# Reading mutations in a minibinder for a Pedobacter response regulator

The target is a response regulator from Pedobacter, possibly a single domain of the full protein.

Target sequence: MKRIIIVEDDEAISEATTLALEMSGHEVVVTNEVDSLFQLIYKFGPDIILMDYSIGNANGRKLCEEIKLELKYDNIKILLFSAAVSDESEFRNPLFKYFDGFVPKPYDLEDLLSKIDGQYEVN

Starting binder, a 64-residue minibinder: MKTKKEKLKILEFFKKRVEKLKKKIDEKAKKKGENPGKLSMYYFEIDQLLKFIEEKMKKVKELQ

Here is the predicted structure of the unmutated complex.
């Protein structure tokens, strides 16, 4: 069981993804606001953040970078959640340096669940 | 330790939640200006969830 934050402003995507993860026994919280994310990290204590690349007024990359600069958050795995990346070669772009992995949109359900259960997916 | 009956009740609960989401998407599909590519993505994920739930329910019903 993992504790997961979904950072996503598309309610249909976040709701579908929440159902998938909850059905698999994970705890899930959703936010669409940059300003609340760090307080949510503190209060919820996530294992994984599923981060939409272009959320609201903030670039998901900048947000991921800020989280990784905080030493107390070193144990949090941040997965890029994007339509812009579908395979490992695209993910190796330096723009995604601070992400620990990726989940494409749309995702195959079993692939999503495998990546949540694994620390890193090497393929 | 969940029983067969308890497992099916949990799966029905999730099925109802997925069906409620599908209804929301059906209403979005009626609205002018909704992105066809996004609608396709929503239905893809919903259909996967329904299929996954139905397969789990079938396996639970086949036990014993």
């Amino acid at each position: 069981m993992k504790r997961i934050i979904i950072v996503e402003d598309d309610e249909a995507i976040s709701e579908a993804t929440t159902l998938a993860l909850e059905m698999s026994g994970h705890e899930v919280v959703v936010t669409n606001e940059v300003d609340s994310l760090f307080q949510l990290i503190y209060k919820f204590g996530p294992d994984i953040i599923l981060m939409d690349y272009s959320i609201g007024n903030a670039n998901g990359r900048k947000l991921c970078e800020e989280i990784k600069l905080e030493l107390k958050y070193d144990n949090i795995k941040i997965l890029l959640f994007s339509a812009a990346v579908s395979d490992e070669s695209e993910f190796r772009n330096p723009l995604f340096k601070y992400f620990d992995g990726f989940v494409p949109k749309p995702y195959d359900l079993e692939d999503l669940l495998s990546k949540i259960d694994g620390q890193y997916e090497v393929n | 330790m969940k029983t067969k009956k308890e497992k099916l009740k949990i799966l029905e609960f999730f099925k109802k939640r997925v069906e409620k989401l599908k209804k929301k998407i059906d209403e979005k599909a009626k609205k002018k200006g909704e992105n066809p590519g996004k609608l396709s993505m929503y239905y893809f994920e919903i259909d996967q969830l329904l299929k996954f739930i139905e397969e789990k329910m079938k396996k639970v019903k086949e036990l014993q």

The site on the target comprises a helical stretch from Glu11 to Ser24, the preceding Asp10, a loop from Lys105 to Asp108, and the helix just beyond it. The binder faces it with two helices. All structures and effects on binding described here are computed, not measured.

Each design mutates the running best, which is initially the starting binder.

## 1. Gln48Glu

Q: What does Gln48Glu do in the binder's second helix?

A: Predicted binding is much weaker. Gln48 hydrogen-bonds to the backbone of target Tyr107 and Leu109 and lies against Asp108. Glutamate loses those bonds and puts a negative charge near Asp108, probably adding repulsion.

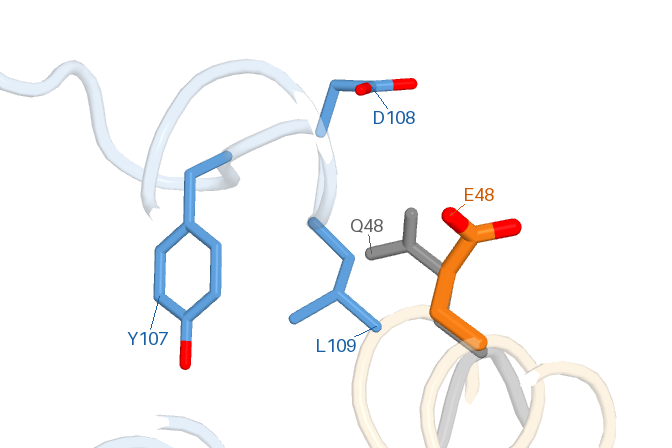
Gln48Glu beside target Tyr107, Asp108 and Leu109, with the old side chain gray, the new one orange and target residues blue. The close-ups each come from a single predicted structure, whose polar contacts are dashed; a bond that most other predictions lack is treated as absent in the text.

## 2. Phe14Asn

Q: How does Phe14Asn, in the first helix, fare?

A: It is predicted to be harmless, and the running best stands. Phe14 touches target Leu19, Glu22 and Met23, while asparagine reaches only Met23. The ring's extra contacts seem to contribute little.

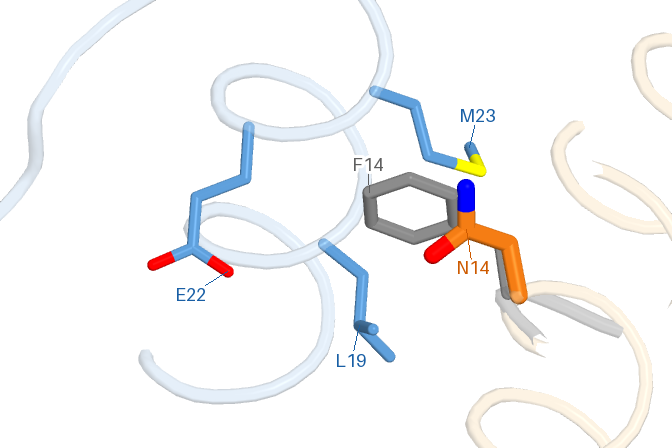
Phe14Asn with target Leu19, Glu22 and Met23.

## 3. Leu49Val

Q: What follows from Leu49Val in the second helix?

A: It is predicted to destabilize the complex greatly. Leu49 rests against target Ala16, Ala20 and Leu109; with valine, the binder cannot be placed reliably. Valine is shorter and less suited to helices, so it may leave this hydrophobic patch poorly covered.

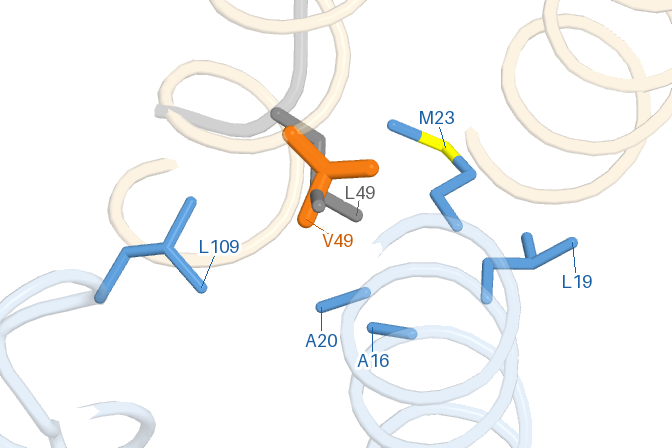
Leu49Val with target Ala16, Leu19, Ala20, Met23 and Leu109.

## 4. Lys24Glu + Met41Ala + Leu49Val

Q: What happens with Lys24Glu + Met41Ala + Leu49Val?

A: The predicted effect is strongly negative, with no dependable binding arrangement. Binder Lys24 forms a salt bridge with target Glu15, and Met41 touches target Ile13, Lys105 and Pro106. Charge reversal and truncation could both hurt, but Leu49Val alone gives a similar result, so their cost is unknown.

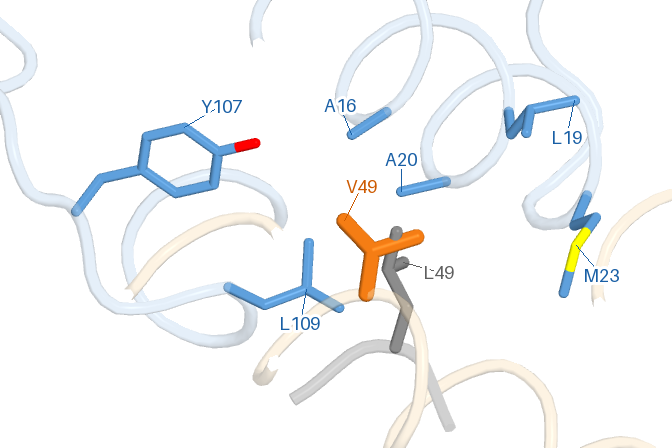
Leu49Val with target Ala16, Leu19, Ala20, Met23, Tyr107 and Leu109.

## 5. Tyr42Arg

Q: How does the second helix take Tyr42Arg?

A: The mutation is predicted to impair binding severely, leaving the binder's placement uncertain. Tyr42 hydrogen-bonds to target Asp10 and lies against Ala12 and Ile13. Arginine could in principle pair with aspartate, but its flexible chain probably cannot reproduce the ring's fit.

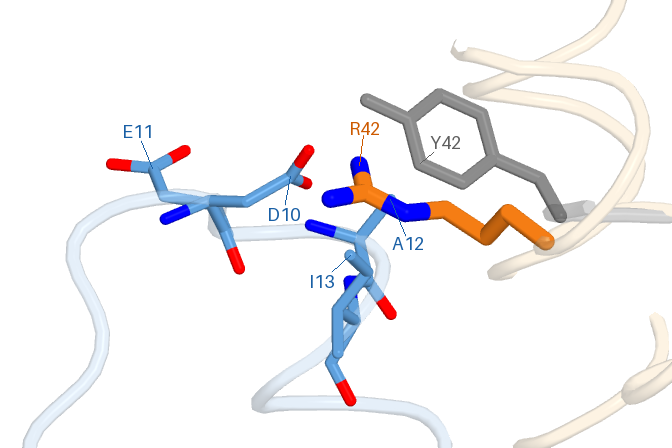
Tyr42Arg, overlaid on the earlier design's pose, with target Asp10, Glu11, Ala12 and Ile13.

## 6. Glu45Tyr

Q: What comes of Glu45Tyr, one turn further along?

A: Predicted binding is stronger, and this becomes the running best. Glu45 touches target Pro106 and Tyr107 and hydrogen-bonds to the latter's backbone. Tyrosine gives up that bond, keeps both neighbors and reaches Ala16, while binder Met41 loses contact with target Lys105. Covering nonpolar surface, and removing a charge facing an acidic target, plausibly outweigh the losses.

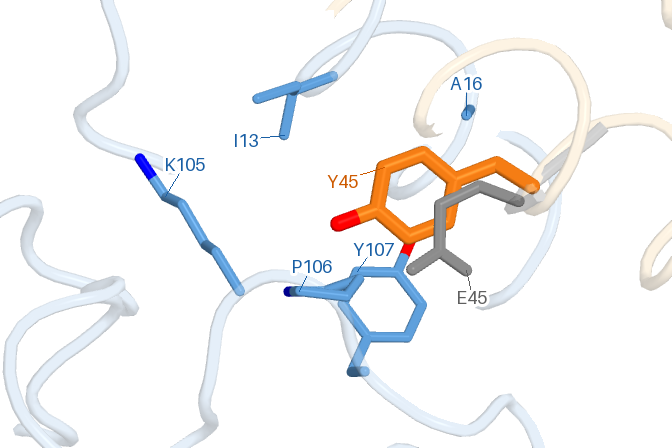
Glu45Tyr with target Ile13, Ala16, Lys105, Pro106 and Tyr107.

## 7. Asp26Asn

Q: Does Asp26Asn, in the first helix, change anything?

A: Predicted binding is about the same, so the mutation is not kept. Neither side chain makes a lasting contact with the target. Binder Tyr42 loses its contact with target Ile13, at no evident cost.

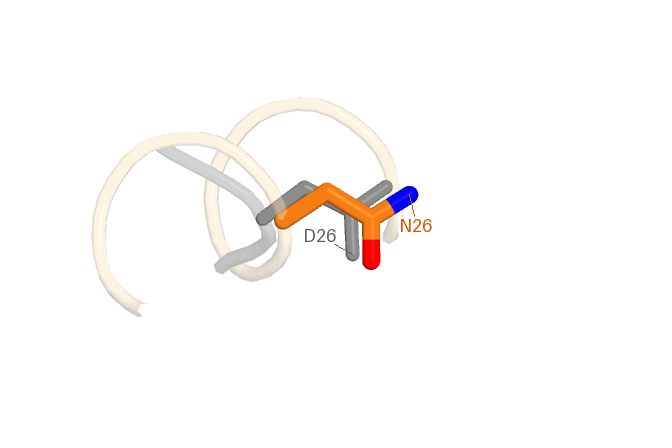
Asp26Asn, with no target residue near enough to draw.

## 8. Val18Gln + Ile25Val + Ile53Val

Q: What is the effect of Val18Gln + Ile25Val + Ile53Val?

A: Together they are predicted to be very harmful. Before and after, binder positions 18 and 25 only graze target Leu19 and Ala12, respectively, and position 53 touches Met23. These contacts do not explain the loss, and no single mutation can be blamed.

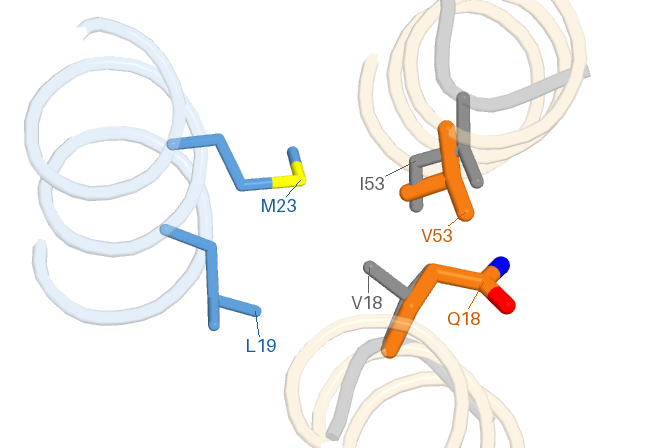
Ile53Val and Val18Gln with target Leu19 and Met23.

## 9. Met41Trp + Tyr42Glu + Tyr45Lys

Q: How does the second helix respond to Met41Trp + Tyr42Glu + Tyr45Lys?

A: Predicted binding is far weaker, and no reliable complex emerges. The original residues cover target Asp10, Ala12, Ile13, Ala16, Pro106 and Tyr107. Tryptophan may crowd this surface, glutamate may repel Asp10, and lysine lacks tyrosine's flat face, but these effects cannot be separated.

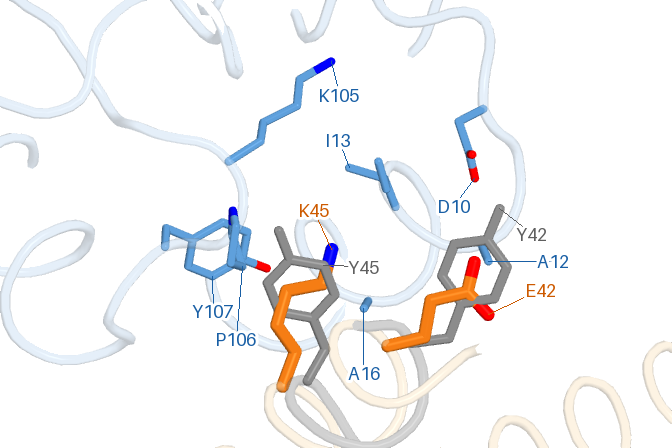
Tyr45Lys and Tyr42Glu with target Asp10, Ala12, Ile13, Ala16, Lys105, Pro106 and Tyr107.

## 10. Phe52Ile

Q: What does Phe52Ile do later in the same helix?

A: It is predicted to impair binding. Phe52 spans target Met23, Leu109 and Leu113, whereas isoleucine reaches only Leu109, suggesting that size matters here. Elsewhere, binder Phe44 loses target Pro106, and binder Tyr45 gains a hydrogen bond to the target's Tyr107 backbone, which evidently does not compensate.

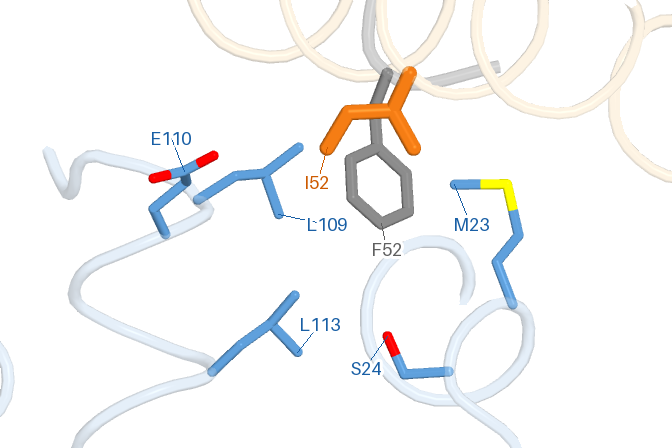
Phe52Ile with target Met23, Ser24, Leu109, Glu110 and Leu113.

## 11. Ile25Phe

Q: Where does Ile25Phe, in the first helix, lead?

A: The predicted effect is large and negative. Ile25 only brushes target Ala12, and phenylalanine makes fuller contact. Binder Tyr42 loses target Ile13, but that also happens harmlessly in design 7. The ring may crowd its neighbors, though the contacts leave the result unexplained.

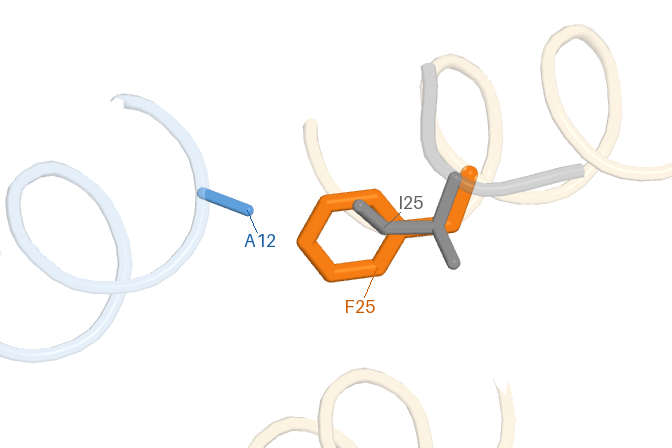
Ile25Phe with target Ala12.

## 12. Arg17Ile

Q: How does Arg17Ile, also in the first helix, turn out?

A: It is predicted to destabilize the complex substantially. Isoleucine preserves the contact with target Leu19 but cannot form arginine's salt bridge to Glu22, which binder Phe14 also stops touching. Losing the charge pair is the likely cause.

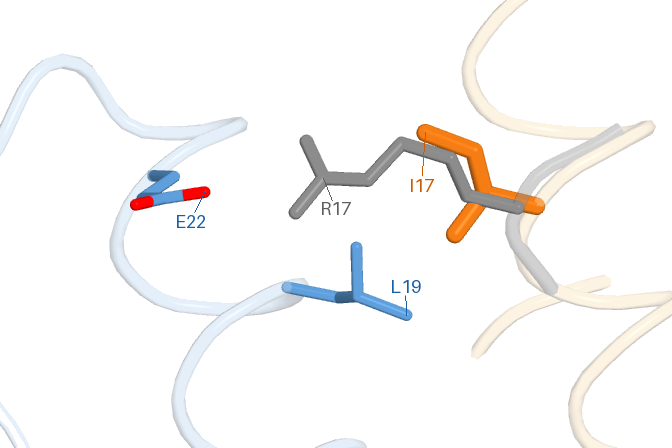
Arg17Ile with target Leu19 and Glu22.

## 13. Phe52Tyr

Q: What happens with Phe52Tyr?

A: The predicted effect is neutral, and Phe52 stays. Tyrosine covers the same target residues, Met23, Leu109 and Leu113. Set beside design 10, this suggests that the ring's reach matters and a hydroxyl is tolerated.

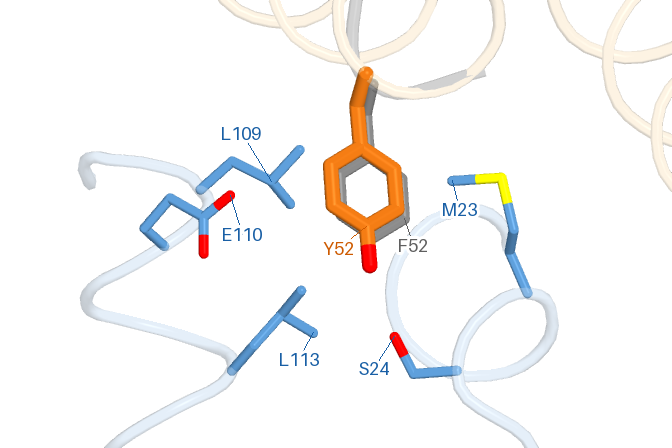
Phe52Tyr with target Met23, Ser24, Leu109, Glu110 and Leu113.

## 14. Tyr42Phe

Q: And what of the opposite exchange, Tyr42Phe?

A: Predicted binding is much weaker. The ring still lies against target Asp10, Ala12 and Ile13, but the hydrogen bond to Asp10 is gone. Since only the hydroxyl is removed, that bond appears important. With design 5, this suggests a need for both ring and donor.

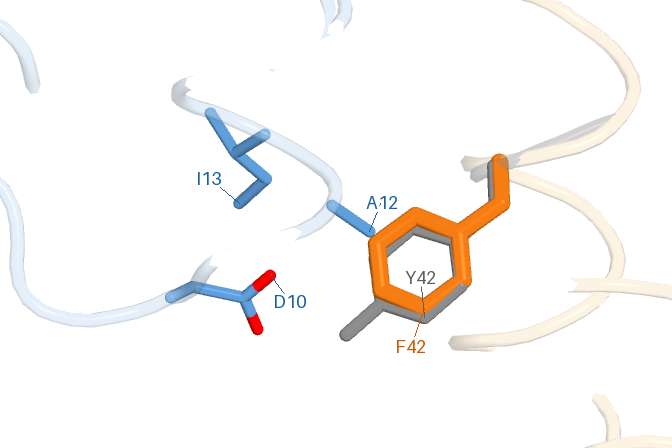
Tyr42Phe with target Asp10, Ala12 and Ile13.

## 15. Ile25Met + Tyr45Asp + Ile53Leu

Q: What results from Ile25Met + Tyr45Asp + Ile53Leu?

A: The set is predicted to impair binding greatly, and the binder finds no convincing position. Binder Ile25, near target Ala12, and Ile53, against Met23, get hydrophobic replacements. Aspartate puts a short, charged group where Tyr45 covers target Ala16, Pro106 and Tyr107. It is a plausible culprit, but is not tested alone.

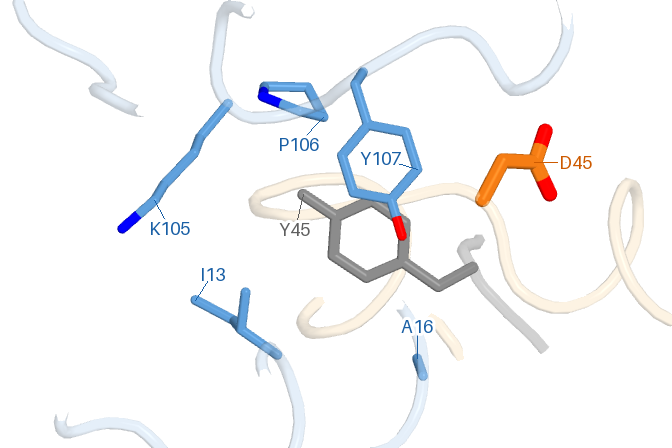
Tyr45Asp with target Ile13, Ala16, Lys105, Pro106 and Tyr107.

## 16. Leu21Phe

Q: What difference does Leu21Phe make in the first helix?

A: Predicted binding is essentially unchanged, so Leu21 remains. Leucine touches target Glu15 and Ala16, and phenylalanine extends to Ala12 and Leu19 as well. There seems to be room for a ring, but wider contact does not guarantee a gain.

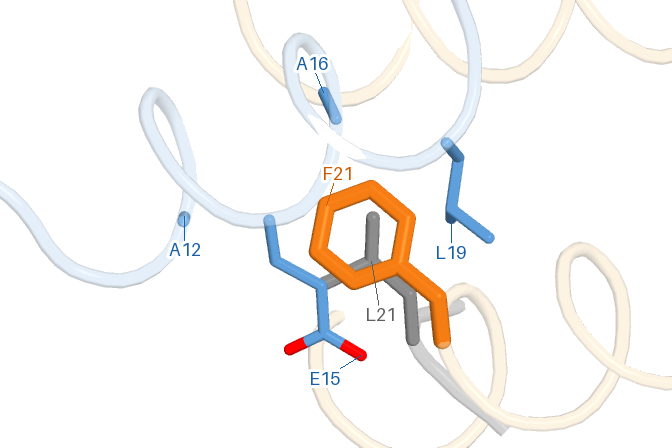
Leu21Phe with target Ala12, Glu15, Ala16 and Leu19.

## 17. Leu21Gly + Lys24Glu + Leu49Tyr

Q: How does Leu21Gly + Lys24Glu + Leu49Tyr compare?

A: It is predicted to be very harmful, with no trustworthy placement of the binder. Glycine removes the side chain touching target Glu15 and Ala16, and glutamate replaces Glu15's salt-bridge partner with a like charge. Tyrosine may be too large where Leu49 meets target Ala16, Leu19 and Ala20. Any of these could contribute.

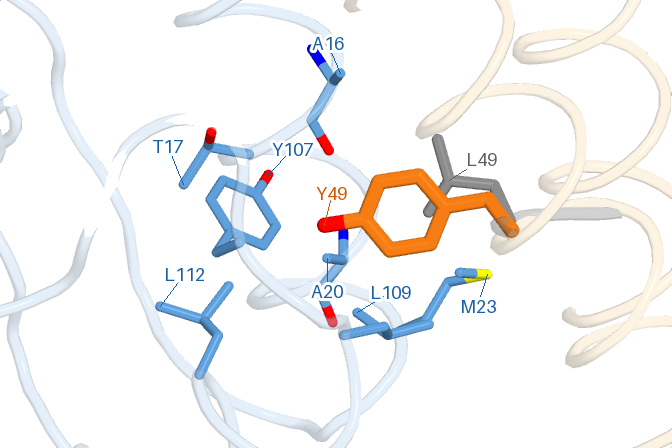
Leu49Tyr, overlaid on the earlier design's pose, with target Ala16, Thr17, Ala20, Met23, Tyr107, Leu109 and Leu112.

## 18. Val18Ile + Gly33Ala + Phe44Leu

Q: What does Val18Ile + Gly33Ala + Phe44Leu bring?

A: The combination is predicted to improve binding and becomes the running best. Binder Val18 only skims target Leu19, whereas isoleucine rests against Met23. Loop position 33 has no lasting target contact either way, and Leu44 keeps Phe44's contact with target Pro106. The new hydrophobic contact may help, but no mutation can be credited individually.

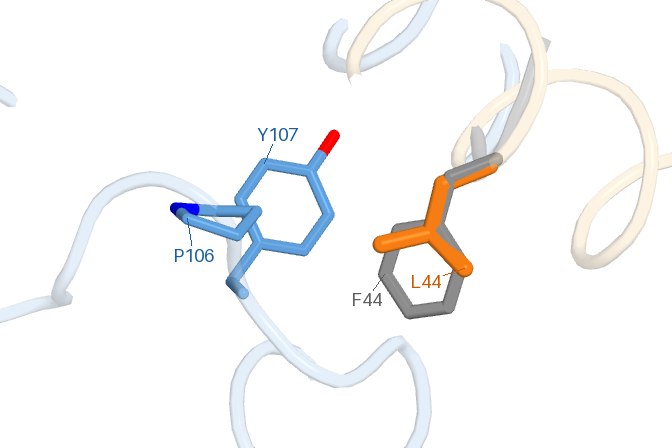
Phe44Leu with target Pro106 and Tyr107.

## What the target asks of a binder

The best design overall is design 18, carrying Val18Ile + Gly33Ala + Phe44Leu + Glu45Tyr. Its interface is modelled with confidence, and its predicted binding is stronger than the starting binder's.

Final sequence: MKTKKEKLKILEFFKKRIEKLKKKIDEKAKKKAENPGKLSMYYLYIDQLLKFIEEKMKKVKELQ

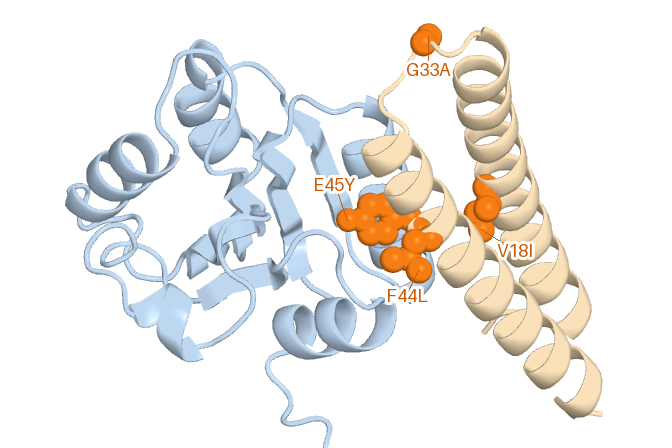
The final complex, with the target pale blue, the binder pale orange and side chains that differ from the start as orange spheres.

The predictions favor a hydrophobic face on the binder's second helix: tyrosine at 45 over target Ala16, Pro106 and Tyr107, leucine at 49 against Ala16, Leu19 and Ala20, and an aromatic ring at 52 across Met23, Leu109 and Leu113. Binder Ile18, Met41, Leu44 and Ile53 extend this coverage, though their individual worth is untested.

Around that face, they favor specific polar partners: binder Tyr42 for target Asp10, Gln48 for the backbone of target Tyr107 and Leu109, and Arg17 for target Glu22. Binder Lys24 and Lys38 also pair with target Glu15 and Asp10, respectively, but neither is tested alone. Binder positions 14, 21 and 26 tolerate the single mutations tried.

The predictions argue against a negative charge near target Asp108, smaller branched side chains at binder positions 49 and 52, phenylalanine at 25, and removing either the hydroxyl at 42 or the positive charge at 17.